# Mutating a helical minibinder against SKIP34

The target is Protein SKIP34 from Pentapetalae, and the sequence used here may be just one domain of it. The binding site is a long helical surface on which leucines, valines and aromatic side chains are interspersed with charged and polar ones.

Target sequence: MCYHHEEEWREEGLRHRRPPPTPPPTTNSAAVIDNLRRRLADIEARLALARAREAALSRQLNDAKRFVSVMEILETYLNRRFREQQHLLSRLLSSVSA

The binder is an 82-residue minibinder made of two helices joined by a loop.

Starting binder sequence: SKEIIIKLLKNLAKYIQKAKELIDAVREVKKQFYEIIENGTDESKEKLKEIGKTIKQIIKEIKENDAAFEKNAKELKELLAQ

Backbone model:
């Protein structure tokens, strides 16, 4: 009968007096939400990888600082020992000459 | 005994010269390390591994050189005390 016809006319008249079109169908909304969830998960995974790379670089920097400290301690020791050995040889040379 | 004293003095001078060479080697390793850090590449890890081996060898040579110096210095001191 005209029930669908009247509903469509009322719907057309309501569109004239109604706000903008209704939201998209449920299937479209679910697909949009699923797409956004996958994109968020990808961003979070990429962020996690970036944080891991930063942590690895930070550890590498700390290891480099330790290596430099060891080398400077070694050089300081060697210079002190070198000067001590030179002084001892000088004293022994003097003793031989006397 | 004069010939022995002269030999011991020559040995001490030799070990002192080696000590200077070892100081120069440490400075060269430091320079290489800074260059690797400033110009880092994919090969930097391998270069740093080789530097680590070099410093271990330098430490070994320092220990050997110090021991040789002390032995010869002790012998000379004992001879001069006679």
């Amino acid at each position: 009968m005209c029930y669908h016809h009247e509903e469509e006319w009322r719907e057309e008249g309501l569109r004239h007096r109604r706000p903008p079109p209704t939201p998209p169908p449920t299937t479209n909304s679910a697909a949009v939400i699923d797409n956004l969830r996958r994109r968020l998960a990808d961003i979070e995974a990429r962020l996690a990888l970036a944080r891991a790379r930063e942590a690895a670089l930070s550890r590498q920097l700390n290891d480099a600082k330790r290596f430099v400290s060891v080398m400077e301690i070694l050089e300081t020791y060697l210079n002190r020992r070198f000067r001590e050995q030179q002084h001892l040889l000088s004293r022994l040379l003097s003793s031989v000459s006397a | 005994s004069k010939e022995i004293i002269i030999k011991l003095l020559k040995n001490l001078a030799k070990y002192i010269q080696k000590a200077k060479e070892l100081i120069d080697a440490v400075r060269e390793v430091k320079k290489q390390f800074y260059e690797i850090i400033e110009n880092g590449t994919d090969e930097s890890k391998e270069k740093l591994k080789e530097i680590g081996k070099t410093i271990k060898q330098i430490i070994k040579e320092i220990k050997e050189n110090d021991a040789a110096f002390e032995k010869n210095a002790k012998e000379l001191k004992e001879l001069l005390a006679q």

Every structure and outcome described here comes from computational prediction, and none has been measured at the bench. Each mutant is built on and compared with the parent sequence, meaning the best design up to that point.

## E70D

The E70D mutant is predicted to show enhanced target binding. Glu70, on binder helix 2, forms a salt bridge with the target's Arg81, and Asp70 keeps that bridge with a side chain one methylene shorter. New packing appears elsewhere: binder Leu22 meets target Leu78, while binder Ile62 and Asp66 settle against target Tyr77.

A plausible reading is that the shorter acid lets the helices sit closer while still pairing with the arginine. E70D is carried forward into the parent sequence.

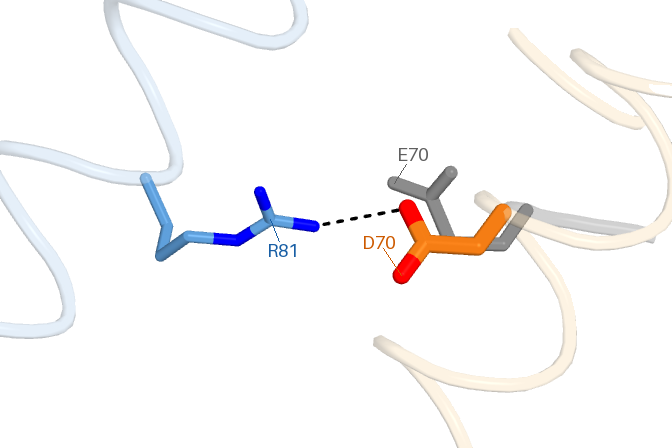
E70D beside target Arg81, with the old side chain in gray, the new one in orange and the target residue in blue. These views use one predicted model apiece and draw its polar contacts as dashes; the text follows the consensus of the predictions, so the two can differ.

## A13M

With A13M in place, the binder is expected to match the parent sequence in affinity. Ala13 on binder helix 1 only grazes target Leu89, and the much longer methionine does no more. A salt bridge appears elsewhere, between binder Lys30 and target Glu72, without changing the outcome. Position 13 seems too peripheral to use the extra hydrophobic surface, and Ala13 stays.

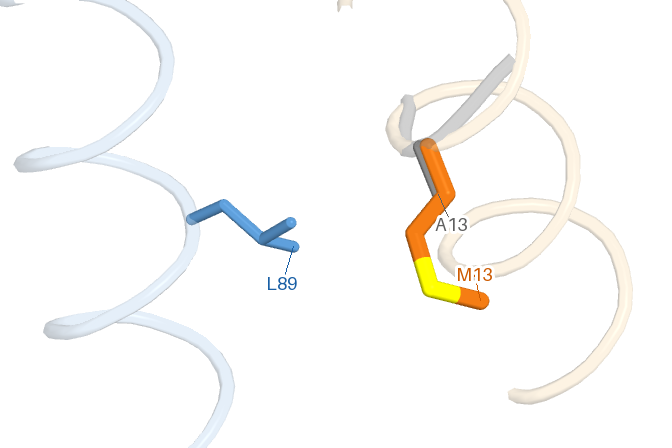
The A13M mutation next to target Leu89.

## I23F/I55W

I23F/I55W likely makes the binder neither tighter nor looser than the parent sequence. On helix 1, Phe23 keeps the isoleucine's contacts with target Leu78 and Asn79 but trades Phe82 for Glu75. On helix 2, Ile55 rests on target Phe67, and tryptophan extends that contact to Met71 and Leu74.

The surrounding packing shifts too, with binder Ile62 taking over from Ile59 on target Leu74 and leaving Tyr77. The larger rings appear to redistribute contacts more than improve them, and neither is kept.

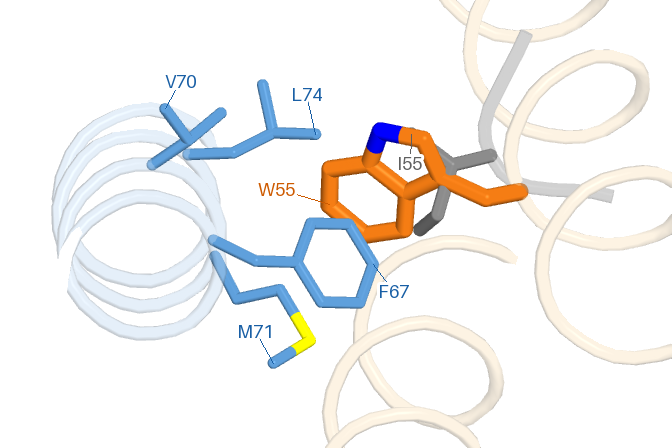
I55W with target Phe67, Val70, Met71 and Leu74.

## L9F/K30M

The L9F/K30M mutant is modelled to engage the target about as strongly as the parent sequence does. Both positions lie on binder helix 1. Leu9 touches target Leu93, whereas Phe9 also spreads over Leu89, Leu92 and Val96. Met30 still lies against target Met71 but cannot make the lysine's salt bridge to Glu75.

Binder Ile5 and Leu22 also lose their contacts with target Val96 and Leu78, respectively. Gains and losses may cancel, although neither mutation is tested alone. The pair is dropped.

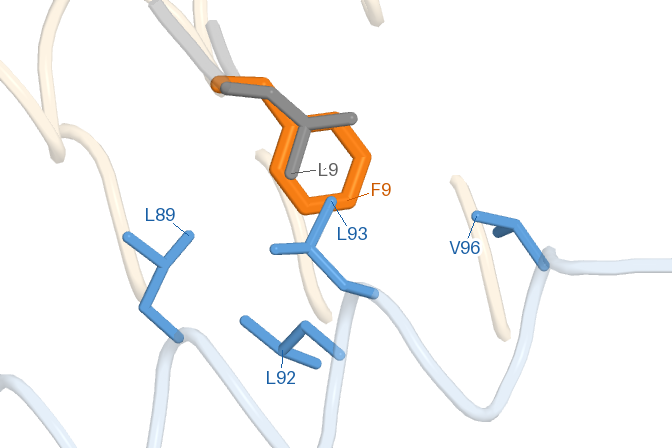
L9F among target Leu89, Leu92, Leu93 and Val96.

## I62L

I62L leaves the binder's predicted binding potency essentially unchanged. Either isomer at this helix 2 position sits against target Tyr77 and Leu78. Meanwhile, binder Val26 picks up target Leu74, and binder Asp66 swaps packing on target Tyr77 for a hydrogen bond to Gln85. This patch seems indifferent to where the aliphatic side chain branches, so Ile62 remains.

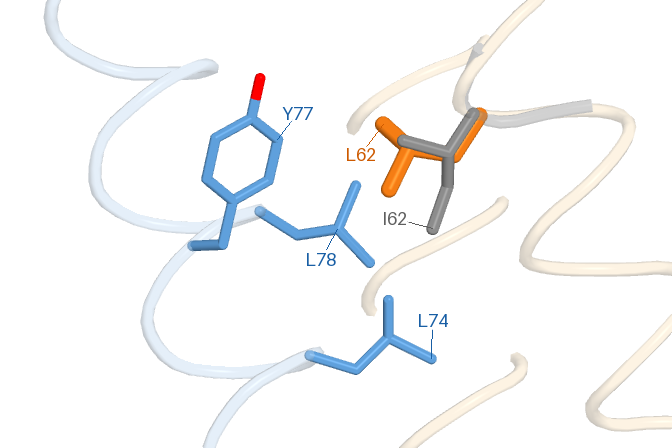
I62L alongside target Leu74, Tyr77 and Leu78.

## F69L

Against the parent sequence, F69L loses heavily on predicted affinity. Phe69 on binder helix 2 lays its ring against target Gln85 and Leu88. With leucine there, the prediction cannot place the binder reliably on the target, so there are no new contacts to interpret.

Leucine is still hydrophobic, which suggests that the size or flat shape of the ring is what matters. Phe69 is retained.

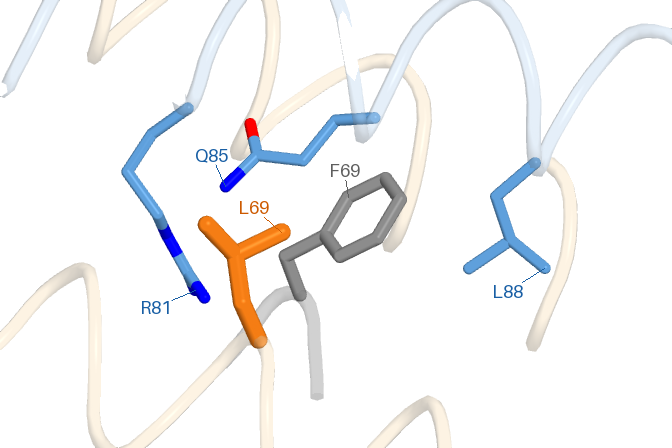
F69L shown with target Arg81, Gln85 and Leu88.

## F69W

For the F69W mutant, computed target binding is diminished, though less severely than with leucine. Tryptophan reaches the same target residues as phenylalanine, Gln85 and Leu88, while the distant contact between binder Ile51 and target Phe67 disappears.

The local contacts alone do not explain the drop, but the bulkier indole may nudge helix 2 out of position. Taken with F69L, this points to a site that fits phenylalanine better than either a smaller or a larger side chain. The parent sequence stands.

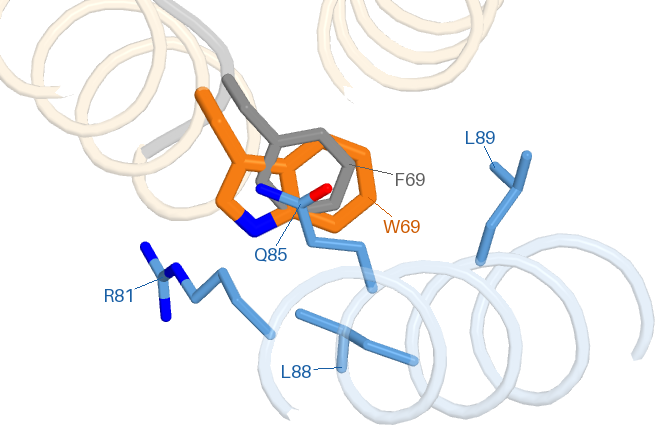
F69W with target Arg81, Gln85, Leu88 and Leu89.

## A19T

Once A19T is introduced, the binder is predicted to outperform the parent sequence. Ala19 on helix 1 hardly reaches target Phe82 and Gln85. Threonine packs against the first and forms a hydrogen bond with the second.

That chemistry probably explains the gain: threonine offers both a methyl group and a hydroxyl, a good match for an aromatic ring beside an amide. A19T joins E70D in the parent sequence.

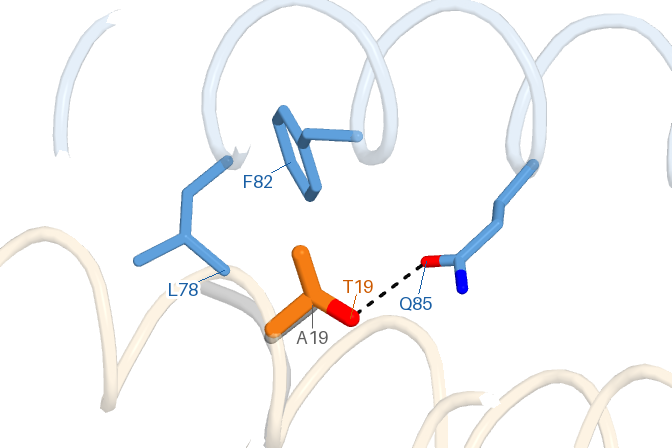
A19T near target Leu78, Phe82 and Gln85.

## F33L/G40V

F33L/G40V is expected to give a tighter binder than the parent sequence. On helix 1, Leu33 keeps the phenylalanine's contacts with target Ala64, Phe67 and Val68 but gives up Met71. In the binder's loop, Gly40 has no lasting contact with the target, whereas Val40 rests on target Leu57 and Leu61.

Binder Ile37 also gains packing on target Leu61 and Ala64, and binder Tyr34 gains a hydrogen bond to target Glu72. Better coverage of this hydrophobic end of the site is a reasonable explanation, but the credit cannot be divided between the mutations. Both are carried forward.

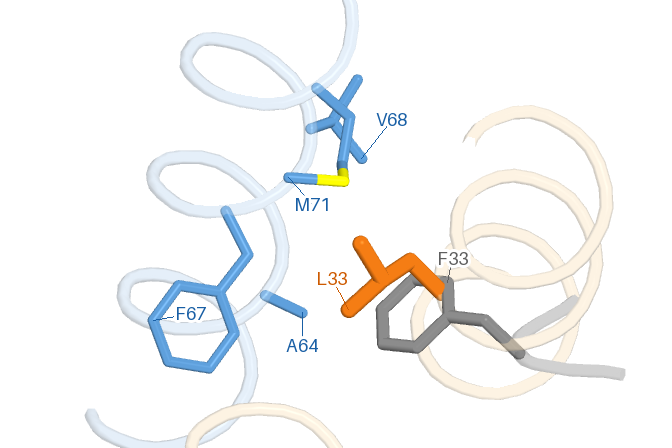
F33L against target Ala64, Phe67, Val68 and Met71.

## R27H/I37A

In the prediction, R27H/I37A engages the target as strongly as the updated parent sequence. On helix 1, the salt bridge from Arg27 to target Glu75 becomes a hydrogen bond and packing from His27. Further along, Ile37 covers target Leu61, Ala64 and Lys65, while Ala37 merely brushes Leu61.

The hydrogen bond from binder Tyr34 to target Glu72 also goes. The contacts do not show why these losses cost so little. Neither mutation is adopted.

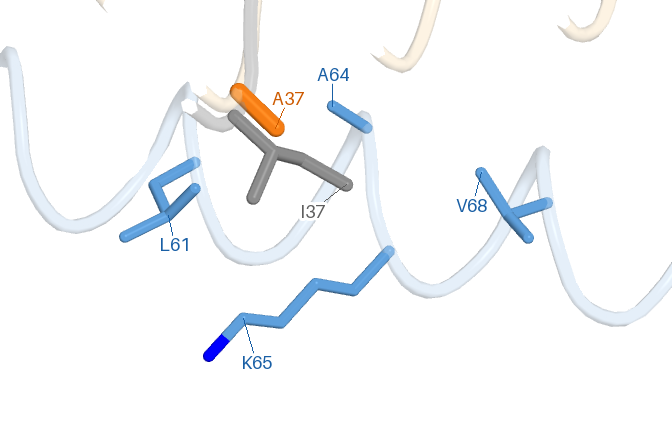
I37A with target Leu61, Ala64, Lys65 and Val68.

## V26I

V26I renders the modelled binder neither more nor less potent at binding the target. Val26 on helix 1 contacts target Met71 and Glu75, and the slightly longer isoleucine adds Leu74. Binder Leu22, however, comes away from target Leu78, which may offset the addition. Val26 stays.

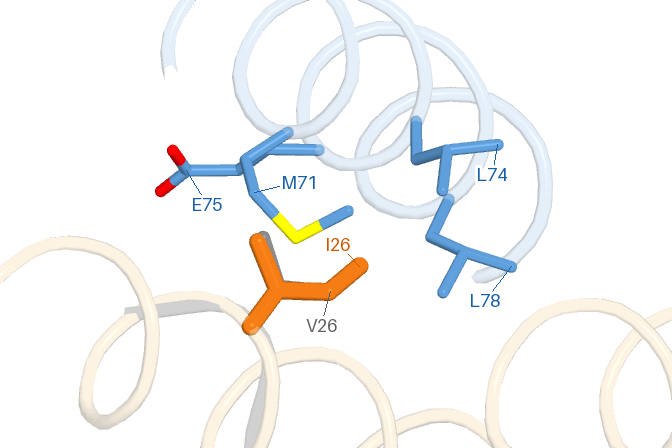
V26I beside target Met71, Leu74, Glu75 and Leu78.

## Y34M

Y34M ties with the parent sequence on computed affinity. Tyr34 on binder helix 1 leans on target Val68 and hydrogen-bonds to Glu72. Methionine lacks the hydroxyl and only skims Val68. The tyrosine's contacts therefore seem to contribute little, perhaps because water can satisfy the glutamate just as well. The mutation is not kept.

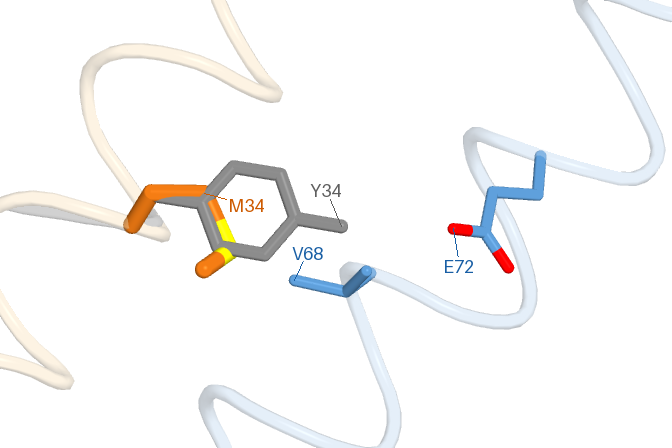
Y34M next to target Val68 and Glu72.

## K77Y

In the K77Y mutant, predicted target binding is preserved. Lys77, near the end of binder helix 2, lies against target Leu88, whereas tyrosine contacts Leu92, a helical turn further along. This looks like an even exchange of one leucine contact for another, and Lys77 remains.

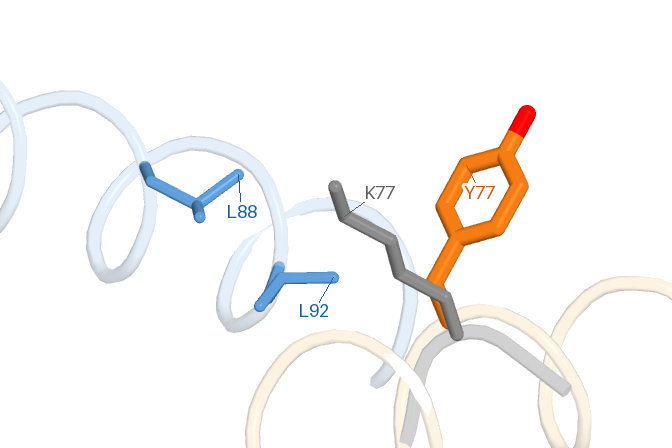
K77Y with target Leu88 and Leu92.

## S44D

If S44D is made, the binder is expected to equal the parent sequence in affinity. Ser44, early in helix 2, makes only glancing contact with target Gln60, and the same is true of aspartate. The added charge apparently finds no partner on the target, so Ser44 stays.

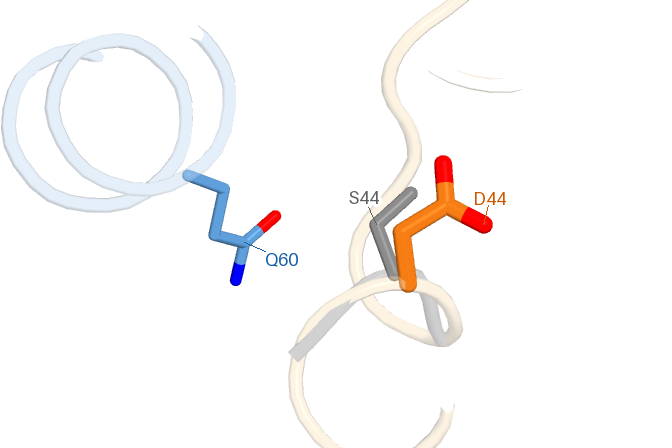
S44D near target Gln60.

## V26T/L76G

V26T/L76G is predicted to bind neither more tightly nor more loosely than the parent sequence. Thr26 on helix 1 has nearly the shape of valine and keeps its contacts with target Met71 and Glu75. On helix 2, Gly76 loses the leucine's packing on target Leu92.

Binder Leu9 shifts from target Leu93 to Leu89 and Leu92, which may cover for the missing side chain. Binder Ile5 also leaves target Val96, while binder Arg27 adds packing on target Glu75. The pair is not carried forward.

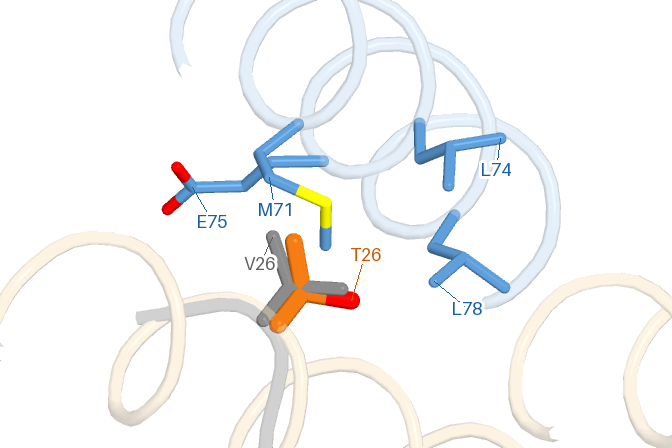
V26T among target Met71, Leu74, Glu75 and Leu78.

## D42E/K45T

The D42E/K45T mutant is computed to hold the target about as firmly as the parent sequence does. At the start of binder helix 2, Glu42 keeps the aspartate's salt bridge to target Arg53 but loses the accompanying packing. Thr45 hydrogen-bonds to target Gln60, where Lys45 simply rests against it. This polar edge seems to accept either arrangement, and the parent sequence is unchanged.

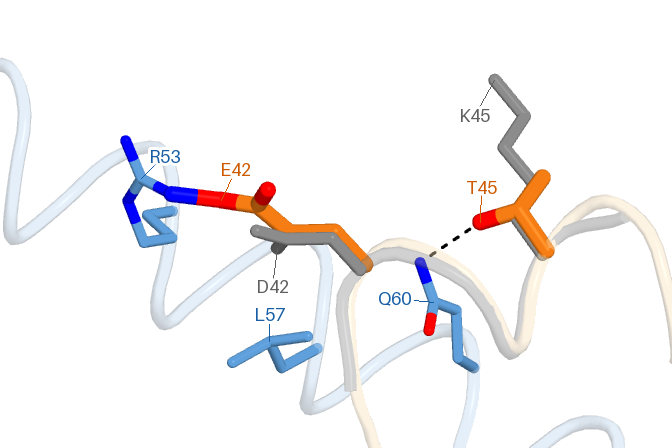
D42E/K45T with target Arg53, Leu57 and Gln60.

## K30R/A73G

K30R/A73G makes no appreciable difference to predicted binding potency. On helix 1, Arg30 retains the lysine's packing on target Met71 and its salt bridge to Glu75, and adds a bridge to Glu72. On helix 2, Gly73 loses the alanine's faint contact with target Leu88.

Binder Arg27 gains packing on target Glu75, but binder Tyr34 loses its hydrogen bond to target Glu72, so that glutamate may simply be changing partners. Neither mutation is retained.

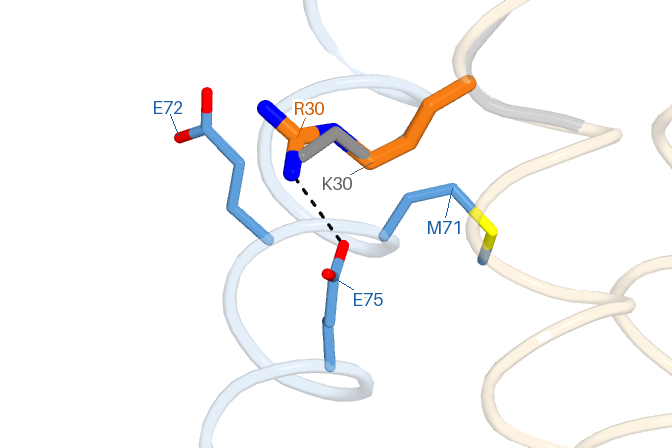
K30R beside target Met71, Glu72 and Glu75.

## K30L

Against the parent sequence, K30L draws level on modelled affinity. Leucine at this helix 1 position gives up the salt bridge to target Glu75, keeps Met71, and adds packing on Val68 and Glu72.

Lysine, methionine, arginine and leucine all contact target Met71 from here, and all occur in designs that match their parent sequence. The positive charge therefore appears optional. Lys30 stays.

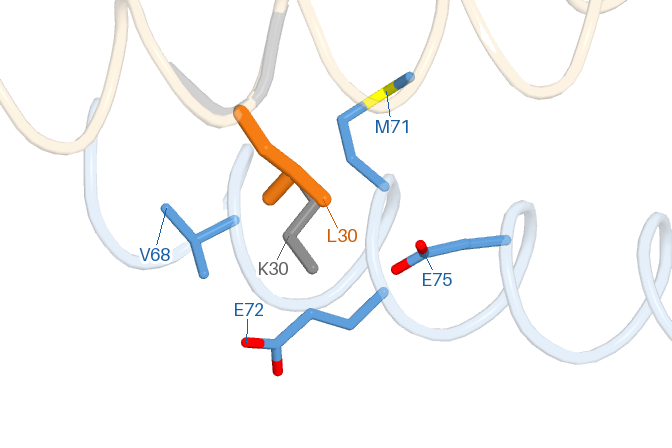
K30L with target Val68, Met71, Glu72 and Glu75.

## A19T/F33L/G40V/E70D

The best design overall carries A19T/F33L/G40V/E70D. It is predicted to bind far better than the starting sequence, and its interface is modelled with confidence.

Final binder sequence: SKEIIIKLLKNLAKYIQKTKELIDAVREVKKQLYEIIENVTDESKEKLKEIGKTIKQIIKEIKENDAAFDKNAKELKELLAQ

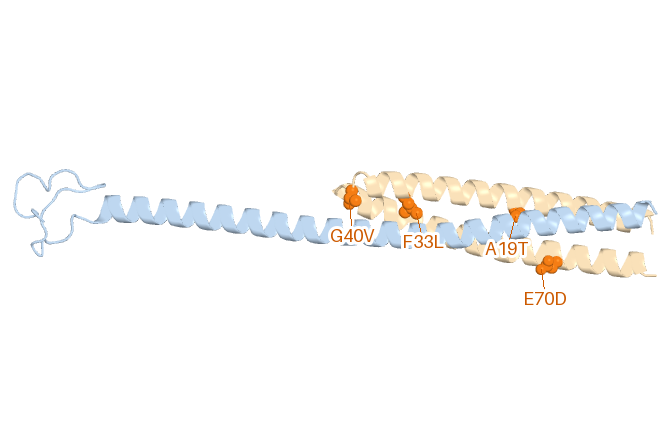
The whole final complex, with the target in pale blue, the binder in pale orange and the side chains of A19T/F33L/G40V/E70D as orange spheres.

## What this target wants from a binder

The predictions favor a long hydrophobic face built from both binder helices. On helix 1, Ile16 and Ile23 cover the stretch around target Leu78, Phe82 and Leu89. On helix 2, Ile51, Ile55, Ile59 and Ile62 follow target Phe67, Met71, Leu74 and Leu78. Leu33 and Val40, favored as a pair, continue that face out to target Leu57 and Leu61.

The clearest preferences cluster around target Arg81, Phe82, Gln85 and Leu88. Here the binder does best with phenylalanine at 69, a small side chain that can both pack and hydrogen-bond at 19 (threonine), and the shorter acid, aspartate, at 70.

The main thing to avoid is replacing binder Phe69, since tryptophan lowers predicted binding and leucine lowers it sharply. The predictions also offer no reward for the bulkier side chains tried at binder positions 9, 13, 23, 26, 55 and 77, or for the polar and charge swaps at 27, 30, 42, 44 and 45, though many of these are tested only in pairs. They favor side chains sized to the patch they face, and an added contact often comes at the price of another.